The target is a bacterial STAS domain-containing protein: MPEFSVTTEIRDQPRVVIVRTVGYIDDHAGEKIKKVVQALMEKGEKNFLFSFGGSPVINSTGIACLLEVCEEIGFSLQGKVAFCCLSKAIAEVFRMMGITSVYQIYDQEESALPGFSR

The starting binder is a nanobody (VHH): EVQLVESGGGLVQAGGFLRLSCELRGSTSSLYYTAWFRQAPGKEREFVAGMFSVGTYLEFVKGRFTISRDNAKSTVYLQMSSLKPEDTAIYFCARIDLDDVGYVLVVRAYWGRGTQVTVSS

Structure prediction before any mutation:
């Protein structure tokens, strides 16, 4: 069984960390994402794009964990969060919860990058 | 049966304060999300703030509106400060139950009737 994985890529102009996931996003996945994001925040990164193209399904505890991470980014030094490559199911749940009113949602990574520009 | 009863609305002068209450009756889930939405005349309903039954919260109108809860009273609050005329709207409490059935997330939404907030200049 493939395990959940998270990888990152740092882009410049604009400066943003792309967080790419593969697999089901539950509470265990959410904790792995949190640890990765917190480490990068400690190194000074403020801007995060969550790219969920490999993660078409999320559960309730995964959402709660993810929102905790997103709040932490926004609370520190006014960091920015966006999402891209959401499955239809995730996008609909995010819409119902009002998440799409707070964070920008993009179809693809490439379309999201200009959103982090000043 | 889930029922939501909003209260605390009214007429207030700009710069003023209000605290809206949403009493939650009935429950079908241990993890649920409560949110405040608002709708001004002629506009679509928009998200204001939300929080889980445990810990995590999300705010749209930063610095002026704070969501909180009192689990002993089964009540969620929206503390509104520095009110502006553009905050005039009907404020709705919503409860969104998130229920994990295998790999399927079932989402159910319940709405209150709303409470009017009017901010005069």
């Amino acid at each position: 069984m493939p395990e959940f994985s998270v990888t990152t890529e740092i882009r410049d102009q604009p400066r943003v960390v792309i967080v790419r996931t593969v697999g089901y996003i539950d509470d265990h996945a959410g904790e792995k994402i949190k640890k990765v994001v917190q480490a990068l925040m400690e190194k000074g990164e403020k801007n995060f794009l969550f790219s969920f193209g490999g993660s078409p399904v999320i559960n309730s505890t995964g959402i709660a964990c993810l929102l905790e991470v997103c709040e932490e980014i926004g609370f520190s030094l006014q960091g920015k969060v966006a999402f891209c490559c959401l499955s239809k199911a995730i996008a609909e749940v995010f819409r119902m919860m009002g998440i799409t009113s707070v964070y920008q949602i993009y179809d693809q990574e490439e379309s999201a990058l200009p959103g982090f520009s000043r | 049966e889930v029922q939501l009863v909003e209260s605390g609305g009214g007429l207030v002068q700009a710069g003023g304060f209000l605290r809206l209450s949403c009493e939650l009756r009935g429950s079908t889930s241990s993890l649920y999300y409560t949110a405040w939405f608002r709708q001004a005349p002629g506009k679509e309903r928009e998200f204001v703030a939300g929080m889980f039954s445990v810990g995590t919260y999300l705010e749209f109108v930063k610095g002026r509106f704070t969501i909180s809860r009192d689990n002993a009273k089964s009540t969620v609050y929206l503390q509104m400060s520095s009110l502006k005329p553009e905050d005039t709207a009907i404020y709705f409490c919503a409860r969104i139950d998130l229920d994990d059935v295998g790999y399927v997330l079932v989402v159910r939404a319940y709405w209150g009737r709303g409470t009017q907030v009017t901010v005069s200049s």

The site is largely helical, taking in the target's Ile63, Ala64, Leu67 and Glu71 on one stretch and Val93, Met96 and Met97 on another, with loop residues such as Tyr24 and Asn59 nearby. Every structure and every effect on binding here comes from computer prediction, and nothing is measured. Residues are numbered sequentially along each chain, without an antibody numbering scheme. Each step makes replacements in the binder and is compared with the parent, the best design so far.

Q: In the starting binder, CDR2's Leu58 rests on target Ile99, Val102 and Tyr103. In CDR3, Gly102 grazes target Tyr24, and Leu105 covers target Asn59, Ser60 and Val93. Is L58I/G102N/L105P predicted to bind better, worse or the same?

A: Worse, so the parent stays. Ile58 shifts to target Ala64 and Leu67, Asn102 finds no lasting partner, and Pro105 only skims the surface. Losing both leucines' original packing probably matters, though the replacements cannot be separated.

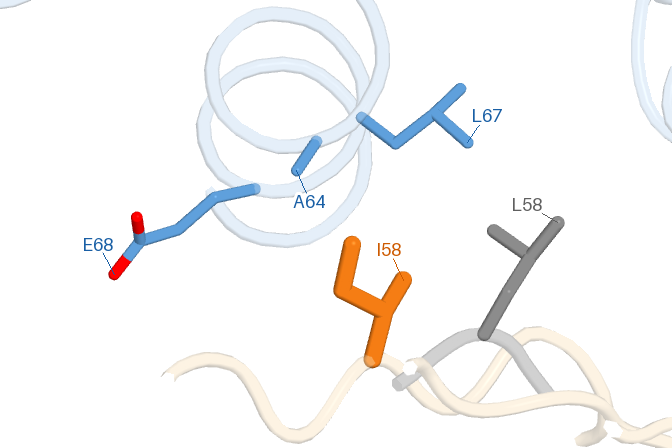
L58I near target Ala64, Leu67 and Glu68, with the old binder laid onto the new pose, the old side chain gray, the new one orange and the target blue. Throughout, dashed lines are the polar contacts of just the one model drawn; only those that persist from model to model count as bonds in the text.

Q: CDR1's Leu31 touches target Ser60, while CDR2's Phe52 lies across target Ile63, Ala64, Leu67 and Met97. In what direction, if any, would L31H/F52E move predicted binding?

A: Downward, and both are dropped. His31 and Glu52 hardly reach the target, and binder Tyr33 loses its hydrogen bond to the backbone of target Met97. A charged carboxylate is probably a poor match for this greasy patch.

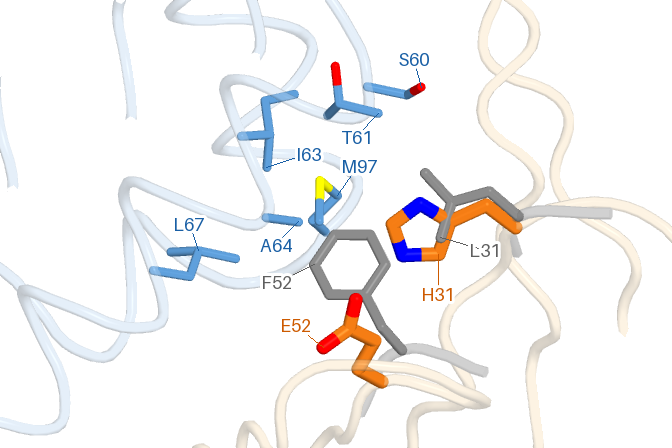
L31H/F52E with target Ser60, Ile63, Ala64, Leu67 and Met97.

Q: Phe52 occupies that same patch, and binder Tyr57 leans on target Glu71 and hydrogen-bonds to it. How does predicted affinity change with F52L/Y57T?

A: It rises, and this design becomes the parent. Leu52 keeps target Ala64 and Leu67, while Thr57 only brushes Glu71. Leucine preserves the hydrophobic character at 52, but the contacts shrink and do not explain the gain.

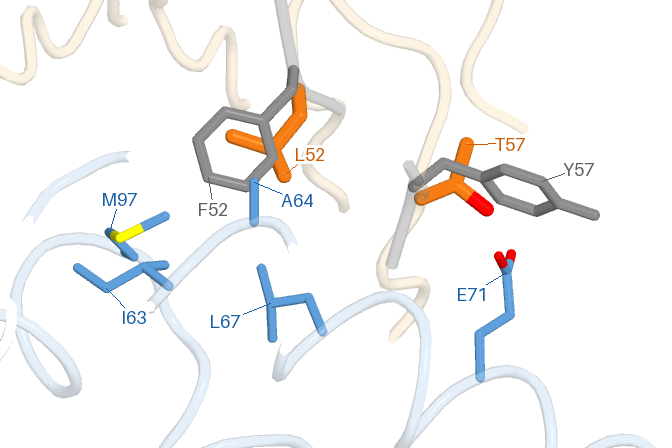
F52L/Y57T with target Ile63, Ala64, Leu67, Glu71 and Met97.

Q: In CDR3, Leu98 sits against target Met97 and Tyr103 against target Tyr24. Is L98I/Y103L predicted to be the better binder?

A: No, it is predicted far worse and is set aside. Ile98 touches target Ser60 and Met97, and Leu103 still meets Tyr24, so the contacts leave the drop unexplained. Isoleucine branches closer to the backbone than leucine and might strain the loop.

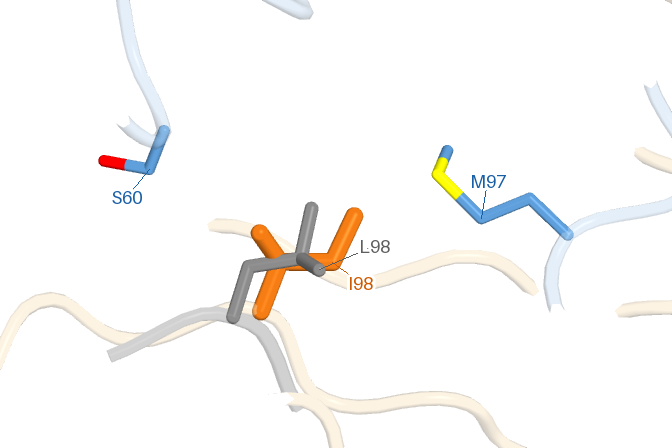
L98I beside target Ser60 and Met97.

Q: CDR3's Val107 nestles against target Val93 and Met96. Is V107L better, worse or the same for predicted binding?

A: Better, and it is carried forward. Leu107 has the same partners, and binder Thr57 gains a backbone hydrogen bond to target Glu71. The longer aliphatic side chain probably fills the space beside Val93 and Met96 more snugly.

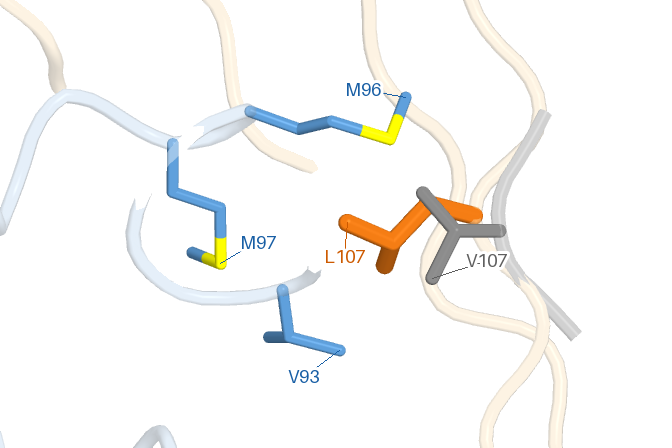
V107L beside target Val93, Met96 and Met97.

Q: Binder Tyr33 lies on target Met97 and hydrogen-bonds to its backbone. Thr56 contacts target Leu67 and Glu71, and Leu58 contacts target Ile99, Val102 and Tyr103. Which way, if any, would Y33A/T56S/L58S move predicted binding?

A: Sharply downward, so the parent stands. Ala33 loses the hydrogen bond, Ser56 scarcely reaches target Glu68, and Ser58 moves to target Leu67. Shrinking all these side chains together probably leaves the hydrophobic surface poorly covered.

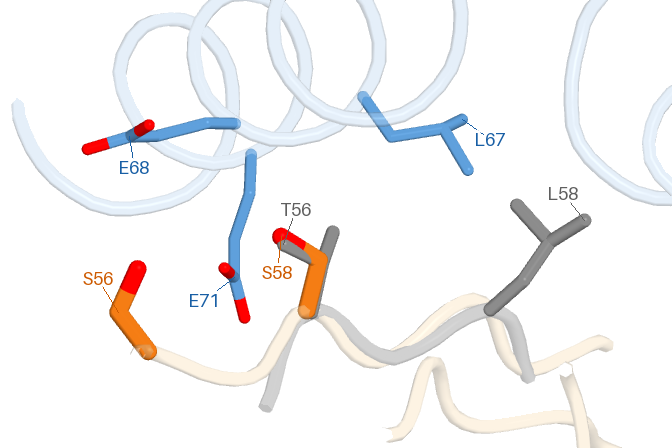
T56S/L58S near target Leu67, Glu68 and Glu71, with the old binder laid onto the new pose.

Q: CDR3's Val104 has no lasting contact with the target. What happens to predicted affinity with V104I?

A: It holds about steady, and the parent is kept. Ile104 also stays clear of the target, so its extra carbon apparently has nothing to bury against.

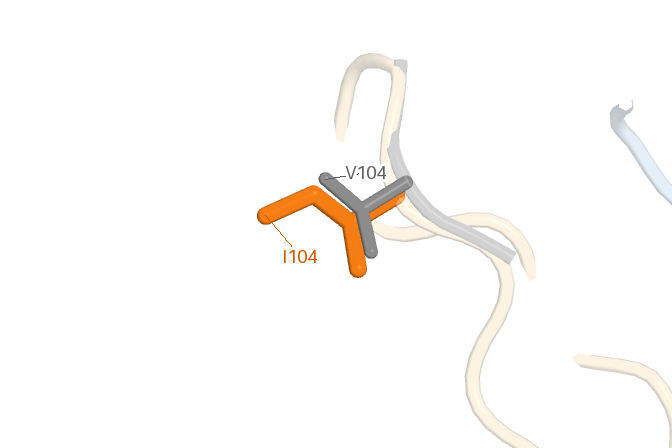
V104I, with no target residue close enough to draw.

Q: Binder Gly102 grazes target Tyr24, and binder Tyr103 rests on that residue with a backbone hydrogen bond. Leu107 meets target Val93 and Met96. Is G102A/Y103T/L107F predicted to be the better binder?

A: No, it is predicted much worse and is discarded. Ala102 loses touch, Thr103 keeps the packing without the hydrogen bond, and Phe107 adds target Met97. The ring may be too bulky, or the loop may need glycine's flexibility at 102; this step cannot tell.

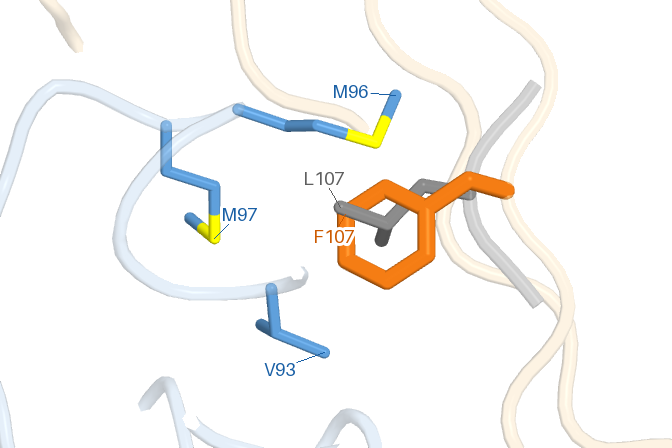
L107F with target Val93, Met96 and Met97.

Q: Neither CDR1's Ser29 nor CDR2's Val54 holds onto the target, and CDR3's Ala109 just brushes target Met96. Is S29P/V54T/A109P predicted to bind better, worse or the same?

A: Better, and it becomes the parent. Pro109 settles against Met96, Thr54 skims target Ala64, and Pro29 stays out of contact. Added nonpolar packing and proline's stiffening of the loops are both plausible reasons, but no replacement can take the credit alone.

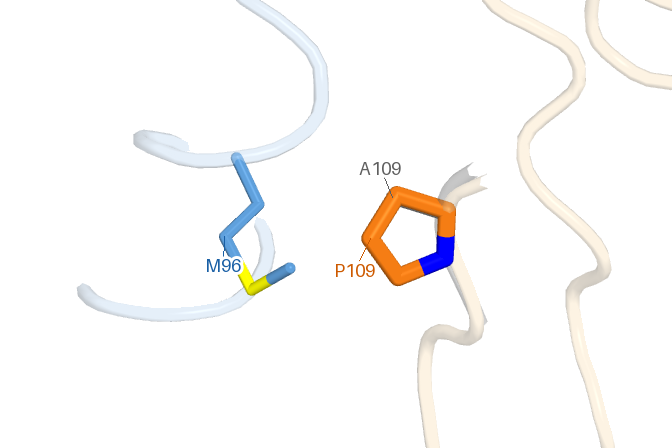
A109P next to target Met96.

Q: Binder Thr56 lies against target Leu67 and Glu71, and binder Tyr103 against target Tyr24. In what direction, if any, would T56V/Y103G move predicted binding?

A: It stays about where it is, and so does the parent. Val56, similar in shape to threonine, keeps those partners and adds target Glu68. Gly103 makes a backbone hydrogen bond to Tyr24, and binder Leu105 pairs backbone to backbone with target Ile58, perhaps offsetting the lost ring.

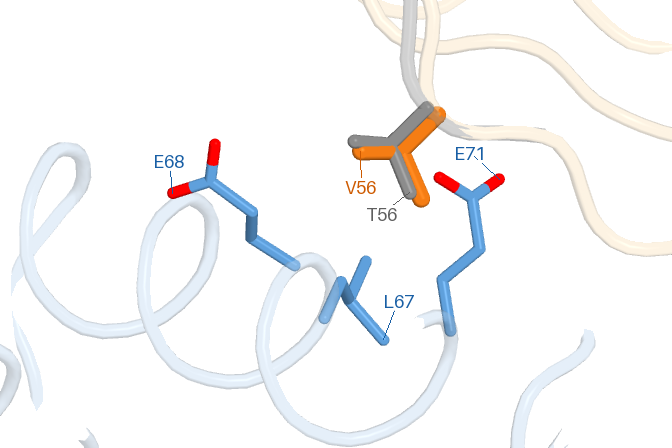
T56V with target Leu67, Glu68 and Glu71.

Q: In this parent, Leu31 and Ser53 make no persistent target contact, while Tyr103 rests on target Tyr24. How does predicted affinity respond to L31I/S53N/Y103G?

A: It is essentially unchanged, and nothing is carried forward. Ile31 reaches target Ser60 and Thr61, Asn53 stays free, and the backbone hydrogen bonds of the previous step reappear. Once more, backbone contacts may stand in for the tyrosine.

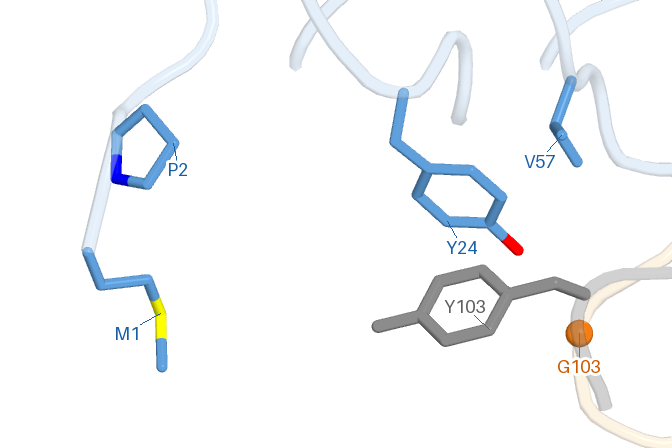
Y103G near target Met1, Pro2, Tyr24 and Val57.

Q: Binder Ser53 and Val104 stand clear of the target, and binder Tyr103 leans on target Tyr24. Is S53N/Y103G/V104G predicted to be the better binder?

A: No, it is predicted comparable, and the parent remains. Asn53 again has no partner, and the new glycines only graze target Tyr24 and Val57. Even without the new hydrogen bonds, the ring at 103 seems dispensable.

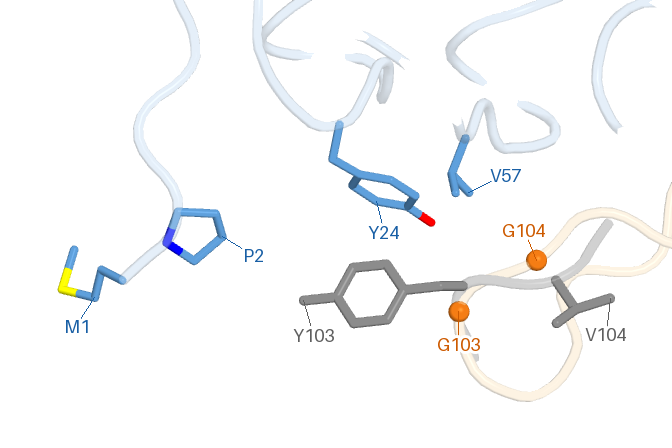
Y103G/V104G near target Met1, Pro2, Tyr24 and Val57.

Q: Binder Leu58 contacts target Leu67, Ile99 and Val102, and Leu98 contacts target Ser60 and Met97. Asp100 sits on target Asn59 and Ser60, hydrogen-bonding to the serine's side chain and backbone. Is L58W/L98Q/D100L better, worse or the same for predicted binding?

A: Far worse, and it is dropped. Trp58 hydrogen-bonds to the Met97 backbone but leaves Ile99 and Val102. Gln98 trades its packing for a hydrogen bond to Ser60, while Leu100 cannot make aspartate's bonds and drifts away. The new polar contacts apparently do not repay these losses.

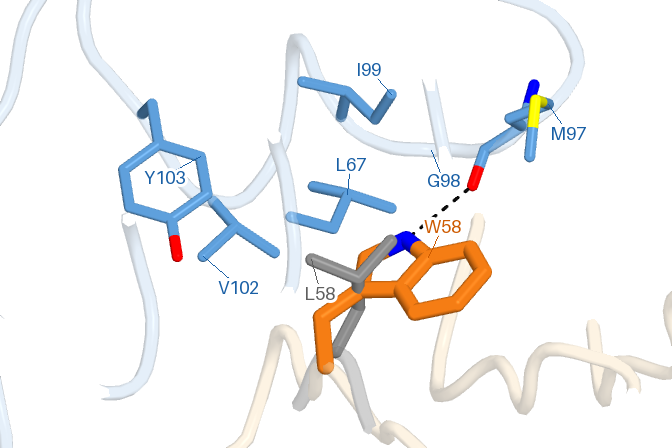
L58W with target Leu67, Met97, Ile99, Val102 and Tyr103.

Q: Binder Tyr33 hydrogen-bonds to the backbone of target Met97, Asp100 hydrogen-bonds to target Ser60, and Leu107 meets target Val93 and Met96. Which way, if any, would Y33M/D100N/L107Y move predicted binding?

A: Downward, leaving the parent in place. Met33 still touches Met97 but has no hydroxyl to bond with it. Asn100 preserves the hydrogen bonds to Ser60, and Tyr107 adds one to target Glu92. The missing hydroxyl, the lost charge or the bulk at 107 could each be responsible.

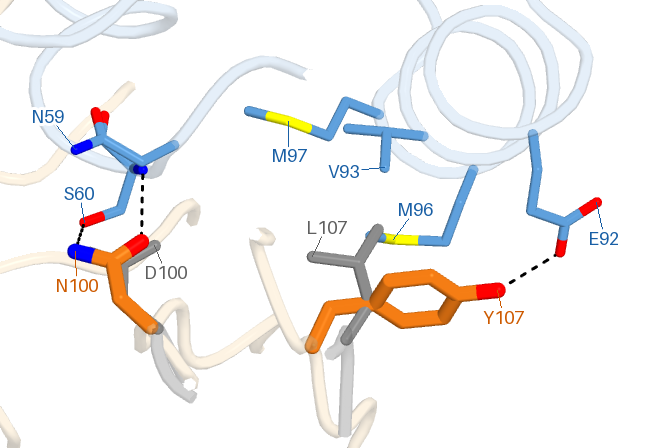
D100N/L107Y with target Asn59, Ser60, Glu92, Val93, Met96 and Met97.

Q: Binder Leu98 lies between target Ser60 and Met97. What change in predicted affinity results from L98K?

A: It falls, so leucine stays. Lys98 keeps Ser60 but loses Met97, and binder Asp100 no longer sits as closely on Ser60. Together with the isoleucine and glutamine variants, this suggests that the spot suits both leucine's hydrophobicity and its shape.

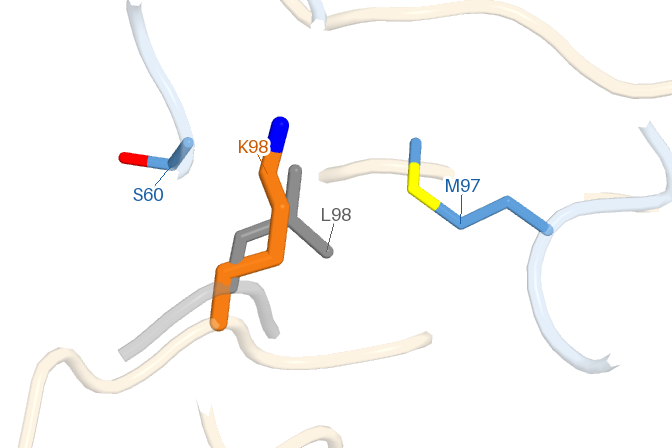
L98K beside target Ser60 and Met97.

Q: Binder Leu105 covers target Asn59, Ser60 and Val93. Is L105F predicted to be the better binder?

A: No, it is predicted worse and is not kept. Phe105 retains those partners and adds target Ile63, so lost contacts are not the explanation. A rigid ring may simply fit this space less comfortably than leucine.

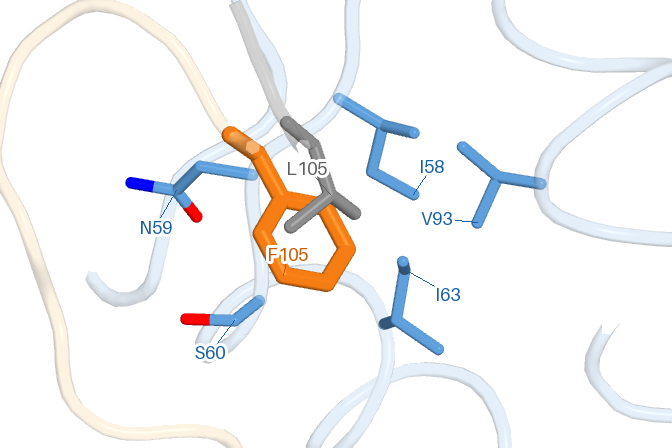
L105F with target Ile58, Asn59, Ser60, Ile63 and Val93.

Q: Binder Thr56 touches target Leu67 and Glu71, Leu107 touches target Val93 and Met96, and Pro109 also touches Met96. Is T56N/L107G/P109M predicted to bind better, worse or the same?

A: Worse, and the parent holds. Asn56 hydrogen-bonds to Glu71 but gives up Leu67, Gly107 hardly reaches Met96, and Met109 keeps its contact. Emptying the space at 107 is a likely cost, given the earlier gain from leucine there.

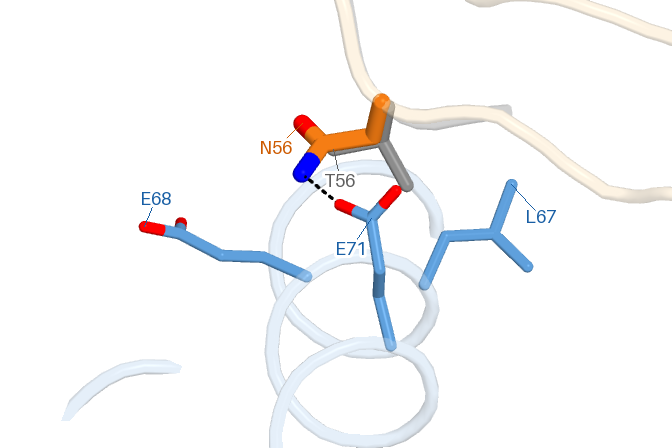
T56N with target Leu67, Glu68 and Glu71.

Q: Binder Tyr32, Ser53 and Asp99 have no steady partners on the target. In what direction, if any, would Y32F/S53N/D99I move predicted binding?

A: In no clear direction, so the parent is retained. None of the new side chains engages the target, which probably explains why even removing a charge matters little.

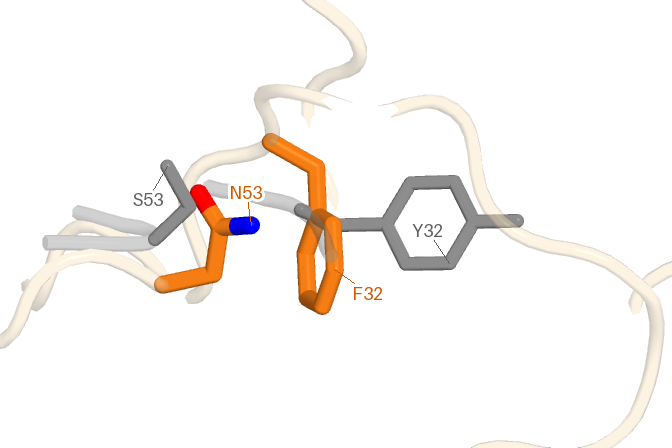
Y32F/S53N, with no target residue near enough to draw.

The best design overall carries S29P/F52L/V54T/Y57T/V107L/A109P. Its modelled interface is confident, and it is predicted to bind far better than the start.

Its sequence is: EVQLVESGGGLVQAGGFLRLSCELRGSTPSLYYTAWFRQAPGKEREFVAGMLSTGTTLEFVKGRFTISRDNAKSTVYLQMSSLKPEDTAIYFCARIDLDDVGYVLVLRPYWGRGTQVTVSS

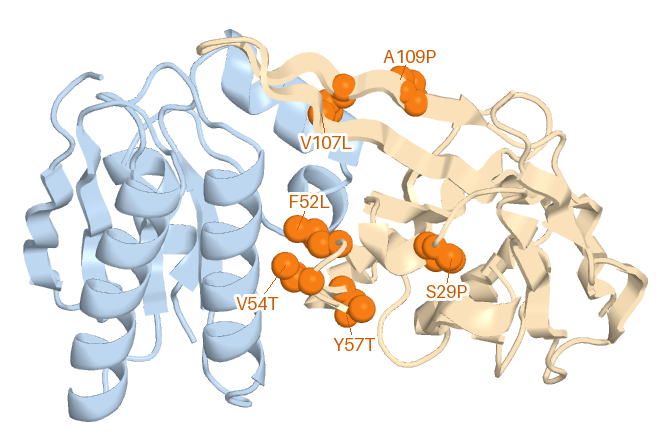
The whole final complex, with the target pale blue, the binder pale orange and side chains that differ from the start as orange spheres.

Against this target, the predictions favor medium-sized aliphatic side chains on the hydrophobic helical surface. The clearest cases, each tested alone, are binder Leu107 on target Val93 and Met96, Leu98 on target Ser60 and Met97, and Leu105 on target Asn59, Ser60 and Val93. Combined replacements also point to Leu52 on target Ala64 and Leu67, Leu58 on target Leu67, Ile99 and Val102, Pro109 on target Met96, and threonine or valine at 56. Framework Phe47 and Phe60 extend the contact around target Ser101, though neither is varied.

The favored designs also keep their polar anchors: binder Tyr33 to the backbone of target Met97, Asp100 to target Ser60, and the backbone of Thr57 to target Glu71. Binder positions 32, 53, 99 and 104 appear tolerant, and 103 accepts glycine, although leucine and threonine there appear only in much poorer designs.

The predictions argue against charge at binder positions 52 and 98, aromatic bulk at 58, 105 and 107, and stripping down the side chains that cover the hydrophobic patch, with the firmest evidence for L98K and L105F. They favor a side chain that fits its space over one that merely adds contacts.